# Substitutions in a nanobody against a Peptidiphaga gingivicola DUF1795 protein

Target, a DUF1795 domain-containing protein from Peptidiphaga gingivicola: MRKAVGPPGAFKIEPNLILEEISHPGVSLEDWTRQALSKLKRDFPSLRLIDVAQTHLGGVTAHVIWATRTFEFSTTQIEYLLLTEESGVILVFTCSSADFSRLSETFAKCAQSLEAIP

Starting nanobody (numbered sequentially along the chain): QVQLQESGGGLVQPGGSLRLSCSASGSNFEDLLMGWYRQALGKQRELVANILSDGKAYYIDSVKGRFTISRDNAKNMVYLQMNSLKPEDTAVYFCNAQDLGGRLFGGYKEYWGQGTQVTVSS

In silico complex, binder last:
């Protein structure tokens, strides 16, 4: 697991990126995404799912989960799920929702610039 | 934290059948991808079958039509029915659990049992 943290923004929330590589789970990307979404909705009833989309990172198909969660203030997470031949990769960007407009292009560029872990 | 305990292994003749069981404790079982892996002497551990919380199952080609994975979410059990057993199925069989909920507010975790021996010989 790797983590990067940016300077604090709105509500003193530090934008961050988490990258985790796992062994390939032995299921399709579609089924992995469906399982992940089902668990998120069950475990986090305050979660607001904004979109689930398909994209490509370095030629590899990825699913993108865009969600917000509000406690005292709203936070936004963008989570990428992708499979390589031997691995699953999870990439998550988090920031306060108030900062998302400002940071969204940076998150997308970071995702496109990251090489998949072999 | 999840603890897994396998049972049901043993010695069987070619063409015979065995049913492996795995009990899971210490977690929300319905959130887990359950599976069976096997490791033959001198070989790497390989997937045999996985089953999602909704019952959708995956199998490697060498066991399709012979093995059936199933789960009982009410009893926190997963099973592997192994029919038409062959000598090449001889291995230690491990129960596996994966929490595939992604990183949104939680993380990936993987759990293994200690294994149960299956031996197929005359």
């Amino acid at each position: 697991m790797r983590k990067a943290v940016g300077p604090p923004g709105a509500f003193k929330i530090e934008p961050n990126l988490i990258l985790e590589e796992i062994s390939h789970p032995g299921v399709s990307l579609e089924d992995w995404t469906r399982q992940a979404l089902s668990k998120l909705k069950r475990d986090f009833p305050s979660l607001r799912l904004i979109d689930v989309a398909q994209t490509h990172l370095g030629g590899v198909t990825a699913h993108v989960i865009w969600a917000t969660r509000t406690f005292e203030f709203s936070t936004t997470q963008i989570e990428y799920l992708l499979l390589t031949e031997e691995s699953g990769v999870i990439l998550v960007f988090t920031c306060s929702s108030a900062d998302f407009s400002r940071l969204s292009e940076t998150f997308a560029k970071c995702a496109q610039s990251l090489e998949a872990i072999p | 934290q999840v603890q897994l305990q396998e049972s049901g292994g043993g010695l069987v003749q070619p063409g015979g059948s065995l049913r492996l069981s795995c009990s899971a404790s210490g977690s929300n079982f319905e959130d887990l991808l359950m599976g069976w892996y096997r490791q033959a002497l001198g070989k790497q551990r390989e997937l045999v079958a996985n089953i999602l919380s909704d019952g959708k199952a995956y199998y490697i080609d060498s066991v399709k039509g012979r093995f059936t994975i199933s789960r009982d979410n009410a009893k926190n059990m997963v099973y592997l029915q192994m029919n038409s057993l062959k000598p090449e199925d001889t291995a230690v069989y491990f129960c596996n659990a994966q929490d595939l909920g992604g990183r949104l507010f939680g993380g990936y975790k993987e759990y293994w049992g200690q294994g149960t021996q299956v031996t197929v010989s005359s």

All structures and binding changes here came from computational predictions, not measurements.

## Y58H+F105H

In the starting binder, Tyr58 in CDR2 lay against target Val27 and hydrogen-bonded to Ser28 and Asp31. Phe105 in CDR3 rested on target Phe44 and Leu47. The double histidine variant was expected to be a stronger binder and became the best design so far.

Neither histidine held a lasting contact, but binder Asp31 gained a salt bridge to target Lys39, and binder Asn50 moved its hydrogen bond from the target's Pro25 backbone to Gly26. A small rearrangement may have outweighed the lost aromatic packing.

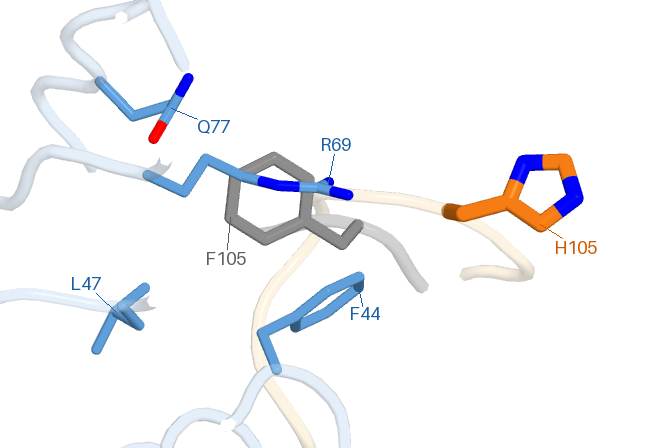
F105H near target Phe44, Leu47, Arg69 and Gln77, with the old side chain gray, the new one orange and target residues blue. In every panel, a dashed line is a polar contact in that particular model; the discussion ignores those that don't recur across predictions.

## N50D+L104M

Binder Asn50 in CDR2 hydrogen-bonded to the target's Gly26 backbone, while Leu104 in CDR3 sat among target Leu40, Phe44, Arg69 and Gln77. By the model, this variant was far less likely to bind.

No reliable pose emerged. Aspartate cannot donate a side-chain hydrogen bond as asparagine does, and flexible methionine may have fitted leucine's site poorly. Either could have been responsible.

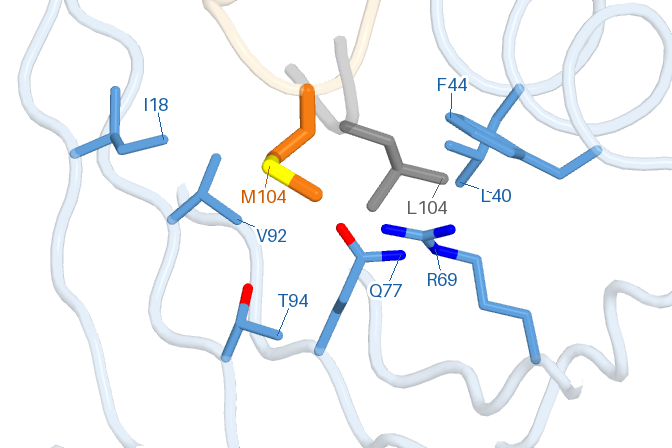
L104M with target Leu40, Phe44, Arg69 and Gln77.

## D31G+L33P

In CDR1, binder Asp31 formed salt bridges with target Lys39 and Arg42 and a backbone hydrogen bond to Gln35. Binder Leu33 touched target Pro25 and Val27. The pair was predicted to destabilize the complex severely.

The model could not place this binder with confidence. Glycine removed the charge and proline constrained the backbone, so both pairing and loop shape may have suffered.

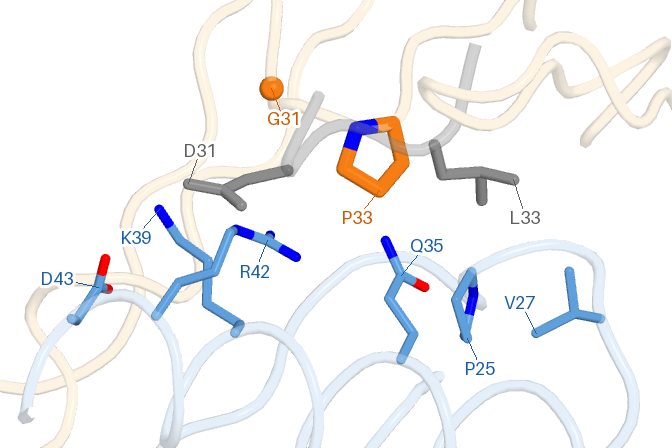
D31G+L33P near target Pro25, Val27, Gln35, Lys39 and Arg42.

## K56Q+G101N

Binder Lys56 in CDR2 paired with target Asp31, although it also lay near the positively charged Arg34. Gly101 in CDR3 only grazed target Ala36 and Lys39. A much weaker binder was predicted.

Its position on the target was uncertain. Losing the salt bridge or crowding the space beside the target helix were both plausible causes.

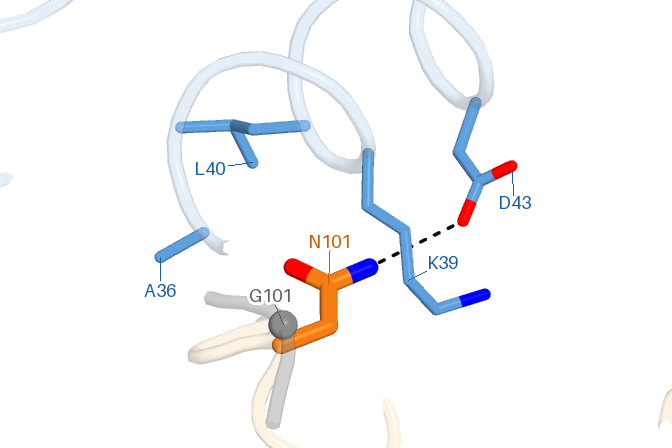
G101N beside target Ala36, Lys39, Leu40 and Asp43.

## Y108V

Binder Tyr108 in CDR3 leaned on Ile22, in a target strand. Valine here made binding less likely, by the model.

It still touched Ile22 and also reached target Ile90, while binder Asn50 and Gln98 switched hydrogen-bond partners. These contacts did not clearly explain the decline.

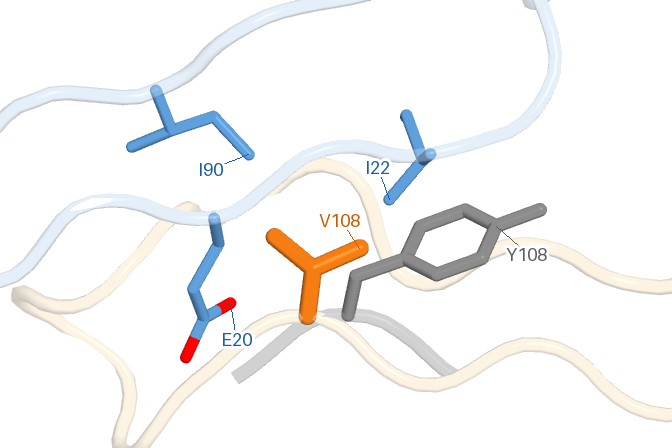
Y108V with target Glu20, Ile22 and Ile90.

## L100F

Binder Leu100 in CDR3 nestled against target Pro25 and Trp32, with a backbone hydrogen bond to Trp32. Phenylalanine was expected to make a far weaker binder.

The ring touched target Ile22, Trp32 and Gln35, but the Pro25 contact and backbone bond disappeared. Binder Gln98 also lost its bond to Pro25. The site seemed to need leucine's shape as well as its hydrophobicity.

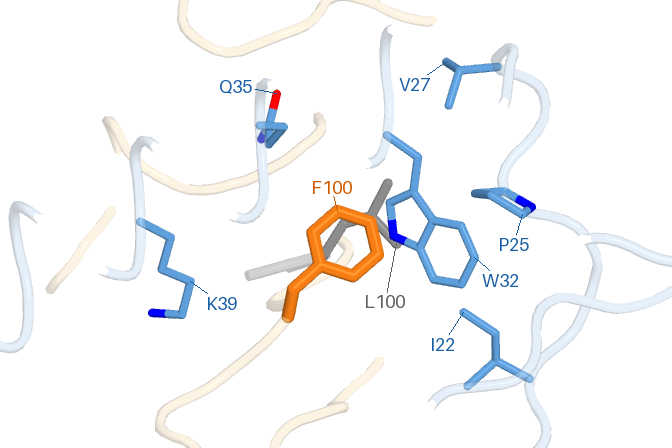
L100F among target Ile22, Pro25, Trp32 and Gln35.

## L52P

Binder Leu52 in CDR2 lay against Asp31 and Gln35 on the target helix. This single substitution was predicted to destabilize the complex greatly.

No dependable pose remained. Proline probably could not fill leucine's space, and it may also have distorted CDR2.

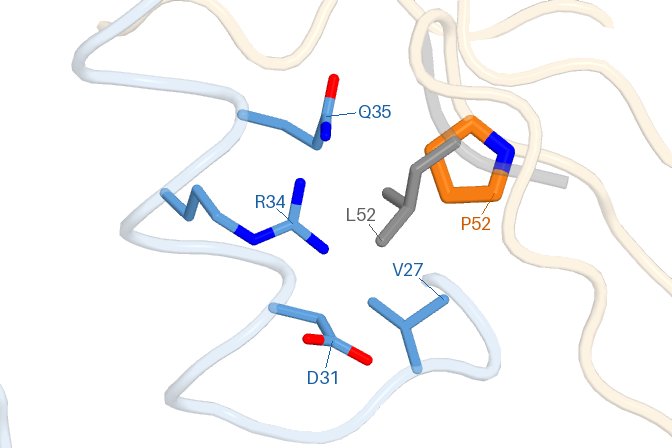
L52P near target Val27, Asp31, Arg34 and Gln35.

## Q98V+G107Q+Y108R

Within CDR3, Gln98 touched target Pro25 and hydrogen-bonded to its backbone, Gly107 brushed target Glu20, and Tyr108 contacted target Ile22. The model rated this variant less likely to bind.

Val98 and Arg108 found no persistent partners, and Gln107 remained marginal. Two contacts had been given up without replacement, which probably accounted for the loss.

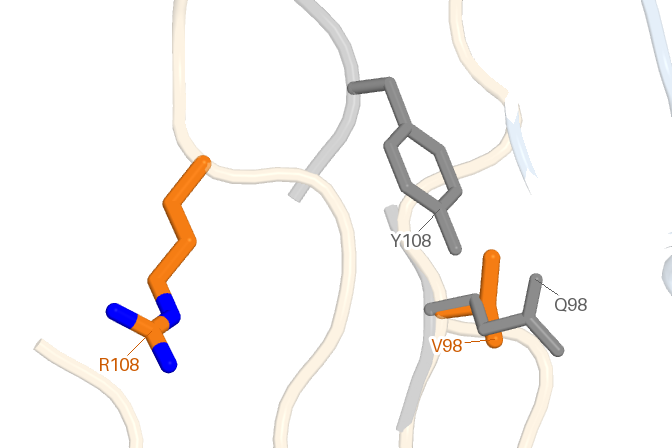
Y108R and Q98V, with the old binder laid onto the new pose and no target residue close enough to draw.

## H58N+L100N+R103Y

Binder His58 had no regular partner, Leu100 contacted target Pro25 and Trp32, and Arg103 in CDR3 made a backbone hydrogen bond to target Glu79. The result was expected to be a weaker binder.

Both asparagines only skimmed the target. Tyr103 reached target Val92 but lost the Glu79 bond. Putting a polar group in leucine's hydrophobic site was one likely cost.

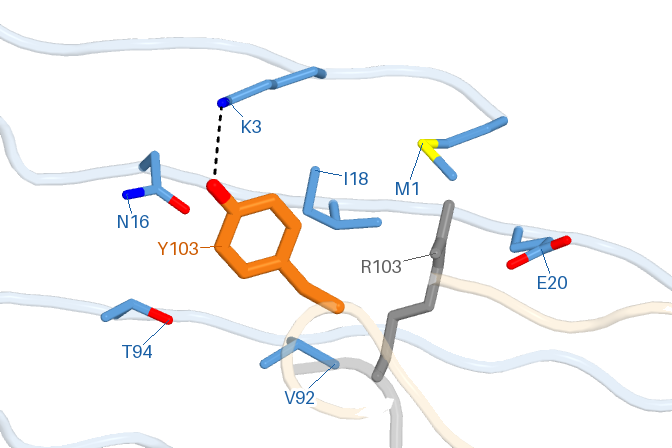
R103Y near target Ile18, Glu20, Val92 and Thr94.

## R103G+Y108F

Binder Arg103 held target Glu79 through its backbone, and Tyr108 rested on target Ile22. Binding became much less likely, by the model.

Both contacts survived, and Phe108 added a backbone bond to target Glu20. However, binder Gln98 let go of target Pro25, and binder Asp31 lost its salt bridge to Lys39. Glycine may have loosened CDR3, though its effect was not isolated.

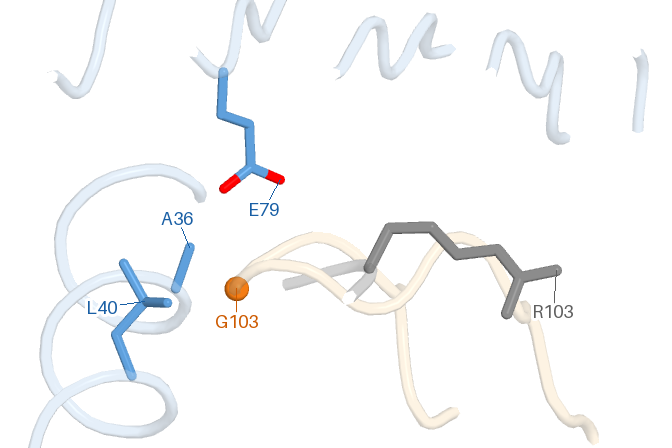
R103G with target Ala36, Leu40 and Glu79, the old binder laid onto the new pose.

## L32I+D54N

Binder Leu32 in CDR1 was only just in reach of target Gln35, while Asp54 in CDR2 formed a salt bridge with target Arg34. These substitutions were predicted to destabilize the complex.

Ile32 stayed peripheral, neutral Asn54 scarcely met Arg34, and binder Gln98 lost target Pro25. The missing charge pair was a plausible contributor.

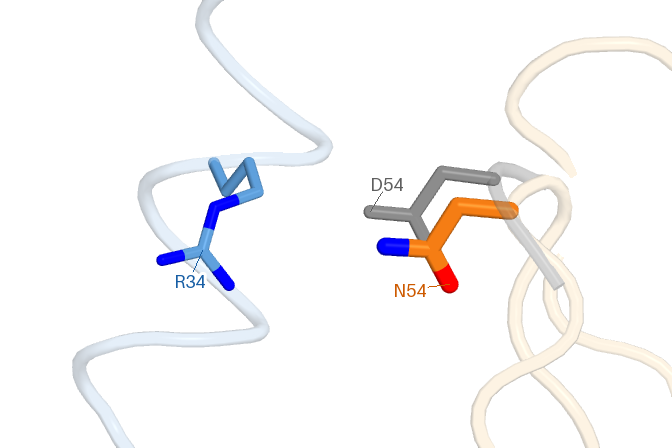
D54N beside target Arg34.

## H58Y+R103Y+Y108F

This variant restored tyrosine in place of the unengaged binder His58. It also replaced Arg103, backbone-bonded to target Glu79, and Tyr108, which touched target Ile22. The prediction was a far weaker binder.

All three rings found partners on the target: Tyr58 at Gly26, Val27 and Asp31, Tyr103 at Gln77 and Val92, and Phe108 at Ile22 and Ile90. The new packing apparently did not make up for losing the Glu79 bond and binder Asp31's salt bridge to Lys39.

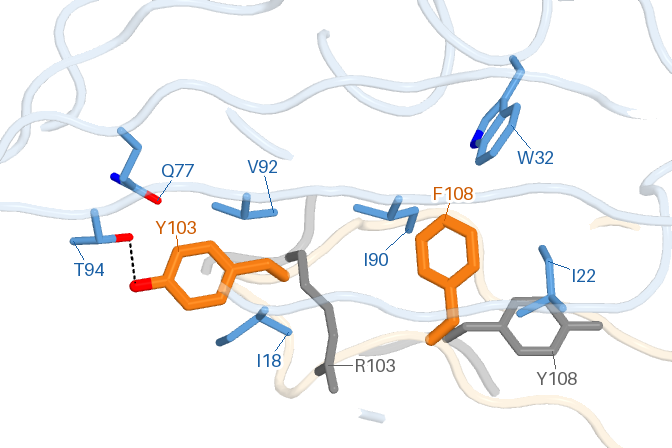
R103Y and Y108F near target Ile22, Gln77, Ile90 and Val92.

## L33F+L104P

Binder Leu33 touched target Pro25 and Val27, and Leu104 occupied the patch around target Leu40 and Phe44. The modelled likelihood of binding fell sharply.

The complex had no trustworthy arrangement. Phenylalanine could have crowded the target loop, or proline could have bent CDR3 away from its site.

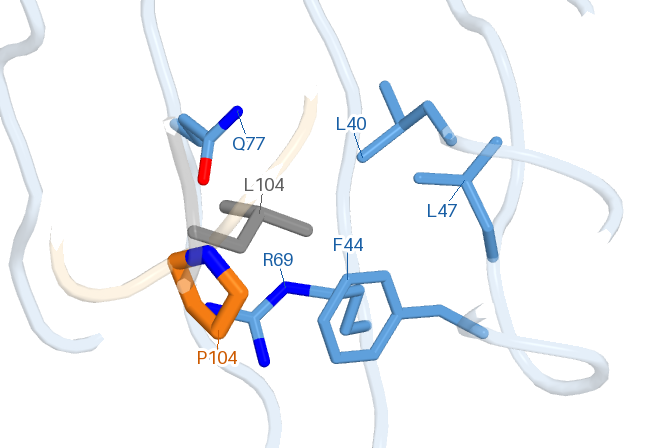
L104P with target Leu40, Phe44, Leu47, Arg69 and Gln77.

## D31Y+L32T+L100I

Binder Asp31 paired with target Lys39 and Arg42, Leu32 grazed target Gln35, and Leu100 sat against target Pro25 and Trp32. Together, the substitutions were predicted to be strongly destabilizing.

The model settled on no convincing pose. Tyrosine removed the charge pairing, and isoleucine branches closer to the backbone than leucine, so either may have disturbed the fit.

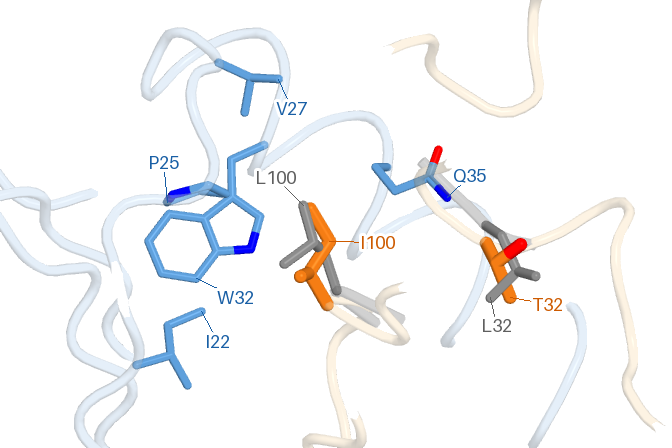
L100I and L32T near target Ile22, Pro25, Trp32 and Gln35.

## N50P+H58Y+Y108V

Binder Asn50 hydrogen-bonded to target Gly26, His58 lacked a stable contact, and Tyr108 lay on target Ile22. This combination was more likely to bind, by the model, and replaced Y58H+F105H as the best design so far, keeping His105.

Pro50 settled against target Gly26 and Val27. Tyr58 again touched target Val27 and hydrogen-bonded to Ser28 and Asp31, while Val108 contacted target Glu20 and Ile22 and made a backbone bond to Glu20. Binder Ser53 gained hydrogen bonds to target Gln35, although binder Leu33 left the target loop.

Y108V alone had been unfavorable, and H58Y had appeared in an unfavorable combination. The gain therefore seemed to depend on context, and Pro50 was never tested alone.

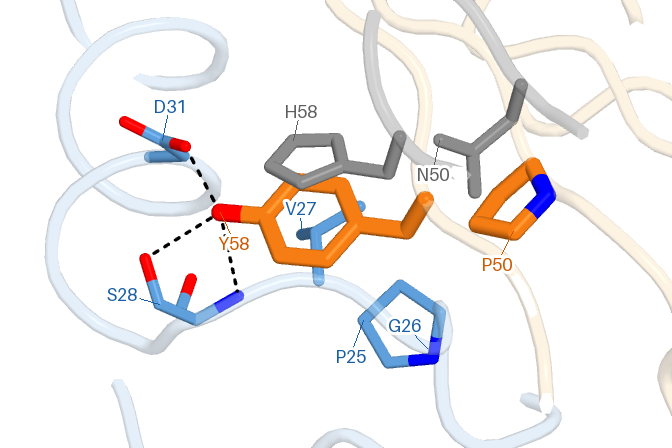
H58Y and N50P along target Pro25, Gly26, Val27, Ser28 and Asp31.

## L52Y

In the updated design, binder Leu52 touched target Val27, Asp31 and Gln35. Tyrosine was expected to give a much weaker binder.

The pose shifted and Tyr52 lost target Asp31. Binder Pro50 came off target Val27, and binder Asp31 lost its bond to Gln35. The ring was probably too large for a site where proline had also fitted poorly.

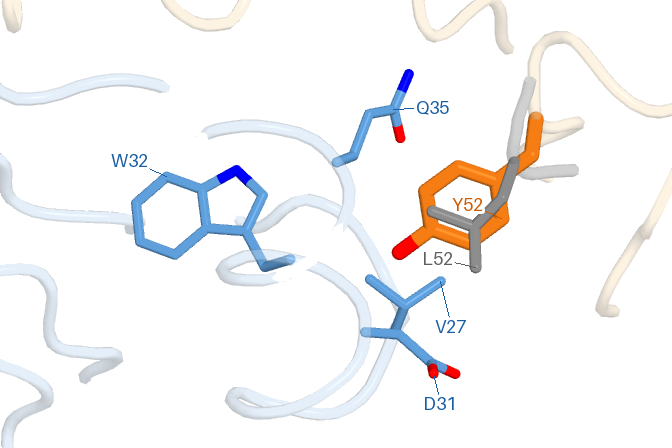
L52Y among target Val27, Asp31, Trp32 and Gln35.

## G101S

Binder Gly101 made only glancing contact with target Lys39 and Asp43. Serine was predicted to stabilize the complex, and this variant became the best design so far.

Ser101 itself hardly touched target Asp43 and Phe44. Binder Leu104 gained packing against target Glu79, while binder Asp99 lost its salt bridge to Lys39 and Gly102 its backbone bond to Asp43. The contacts offered no clear explanation, though a small side chain may have steadied the loop.

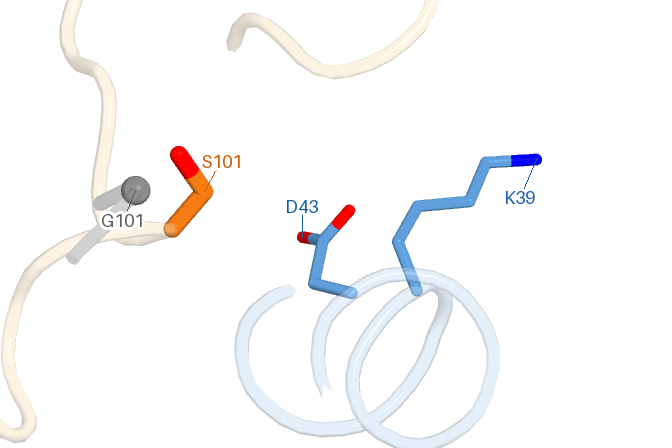
G101S near target Lys39 and Asp43.

## P50E+S101L

Binder Pro50 rested on target Gly26 and Val27, and Ser101 lay at the edge of target Asp43 and Phe44. By the model, this variant was far less likely to bind.

It could not be positioned reliably. As in earlier variants, an acid at position 50 and a larger residue at 101 each accompanied a steep decline, but neither was isolated.

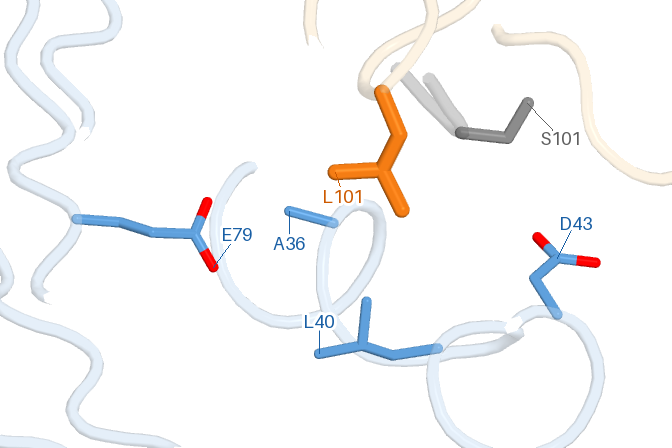
S101L with target Ala36, Leu40, Asp43 and Glu79, the variant laid onto the earlier design's pose.

## The overall best design

The best design carried N50P+G101S+F105H+Y108V, with position 58 back to tyrosine. It had a confidently modelled interface and was expected to be a much stronger binder than the starting nanobody.

Final sequence: QVQLQESGGGLVQPGGSLRLSCSASGSNFEDLLMGWYRQALGKQRELVAPILSDGKAYYIDSVKGRFTISRDNAKNMVYLQMNSLKPEDTAVYFCNAQDLSGRLHGGVKEYWGQGTQVTVSS

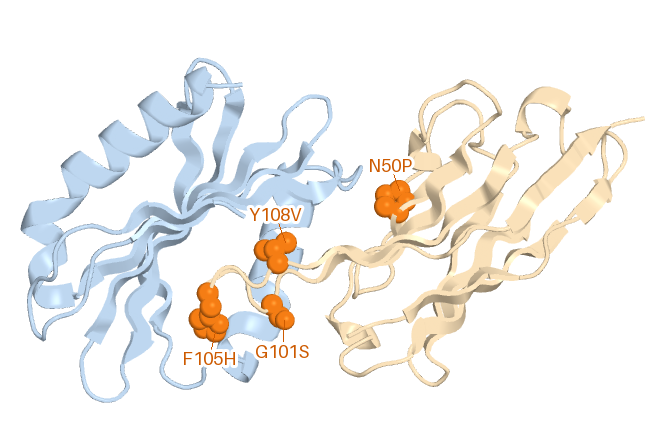
The final complex, with the target pale blue, the binder pale orange and side chains that differ from the start as orange spheres.

## What this target wants from a binder

The predictions favored leucine at binder position 52, against target Val27, Asp31 and Gln35, and at 100, against target Trp32. Single substitutions gave the clearest evidence here, arguing against aromatic rings at either position and proline at 52.

Other preferences rested mostly on combined substitutions. Along the target helix, the model favored binder Asp31 opposite Lys39 and Arg42, and binder Lys56 opposite target Asp31. Binder Pro50 and Tyr58 covered the target's Gly26 to Ser28 loop, supplying compact packing and hydrogen bonds.

In CDR3, the favored design kept Arg103, which ended up paired with target Glu79, and Leu104, which sat against target Phe44 alongside His105. Serine was preferred to glycine at 101. Binder Gln98, Gly107, Val108 and Glu110 hydrogen-bonded along the target's Glu20 to Ser23 stretch, although Val108 was favored only in combination.

The predictions suggested avoiding acids at binder position 50, larger side chains at 101, proline at 33 or 104, and removal of the charges at 31, 54, 56 or 103. Extra contacts alone were a poor guide, since several variants gained them and were still expected to be weaker binders.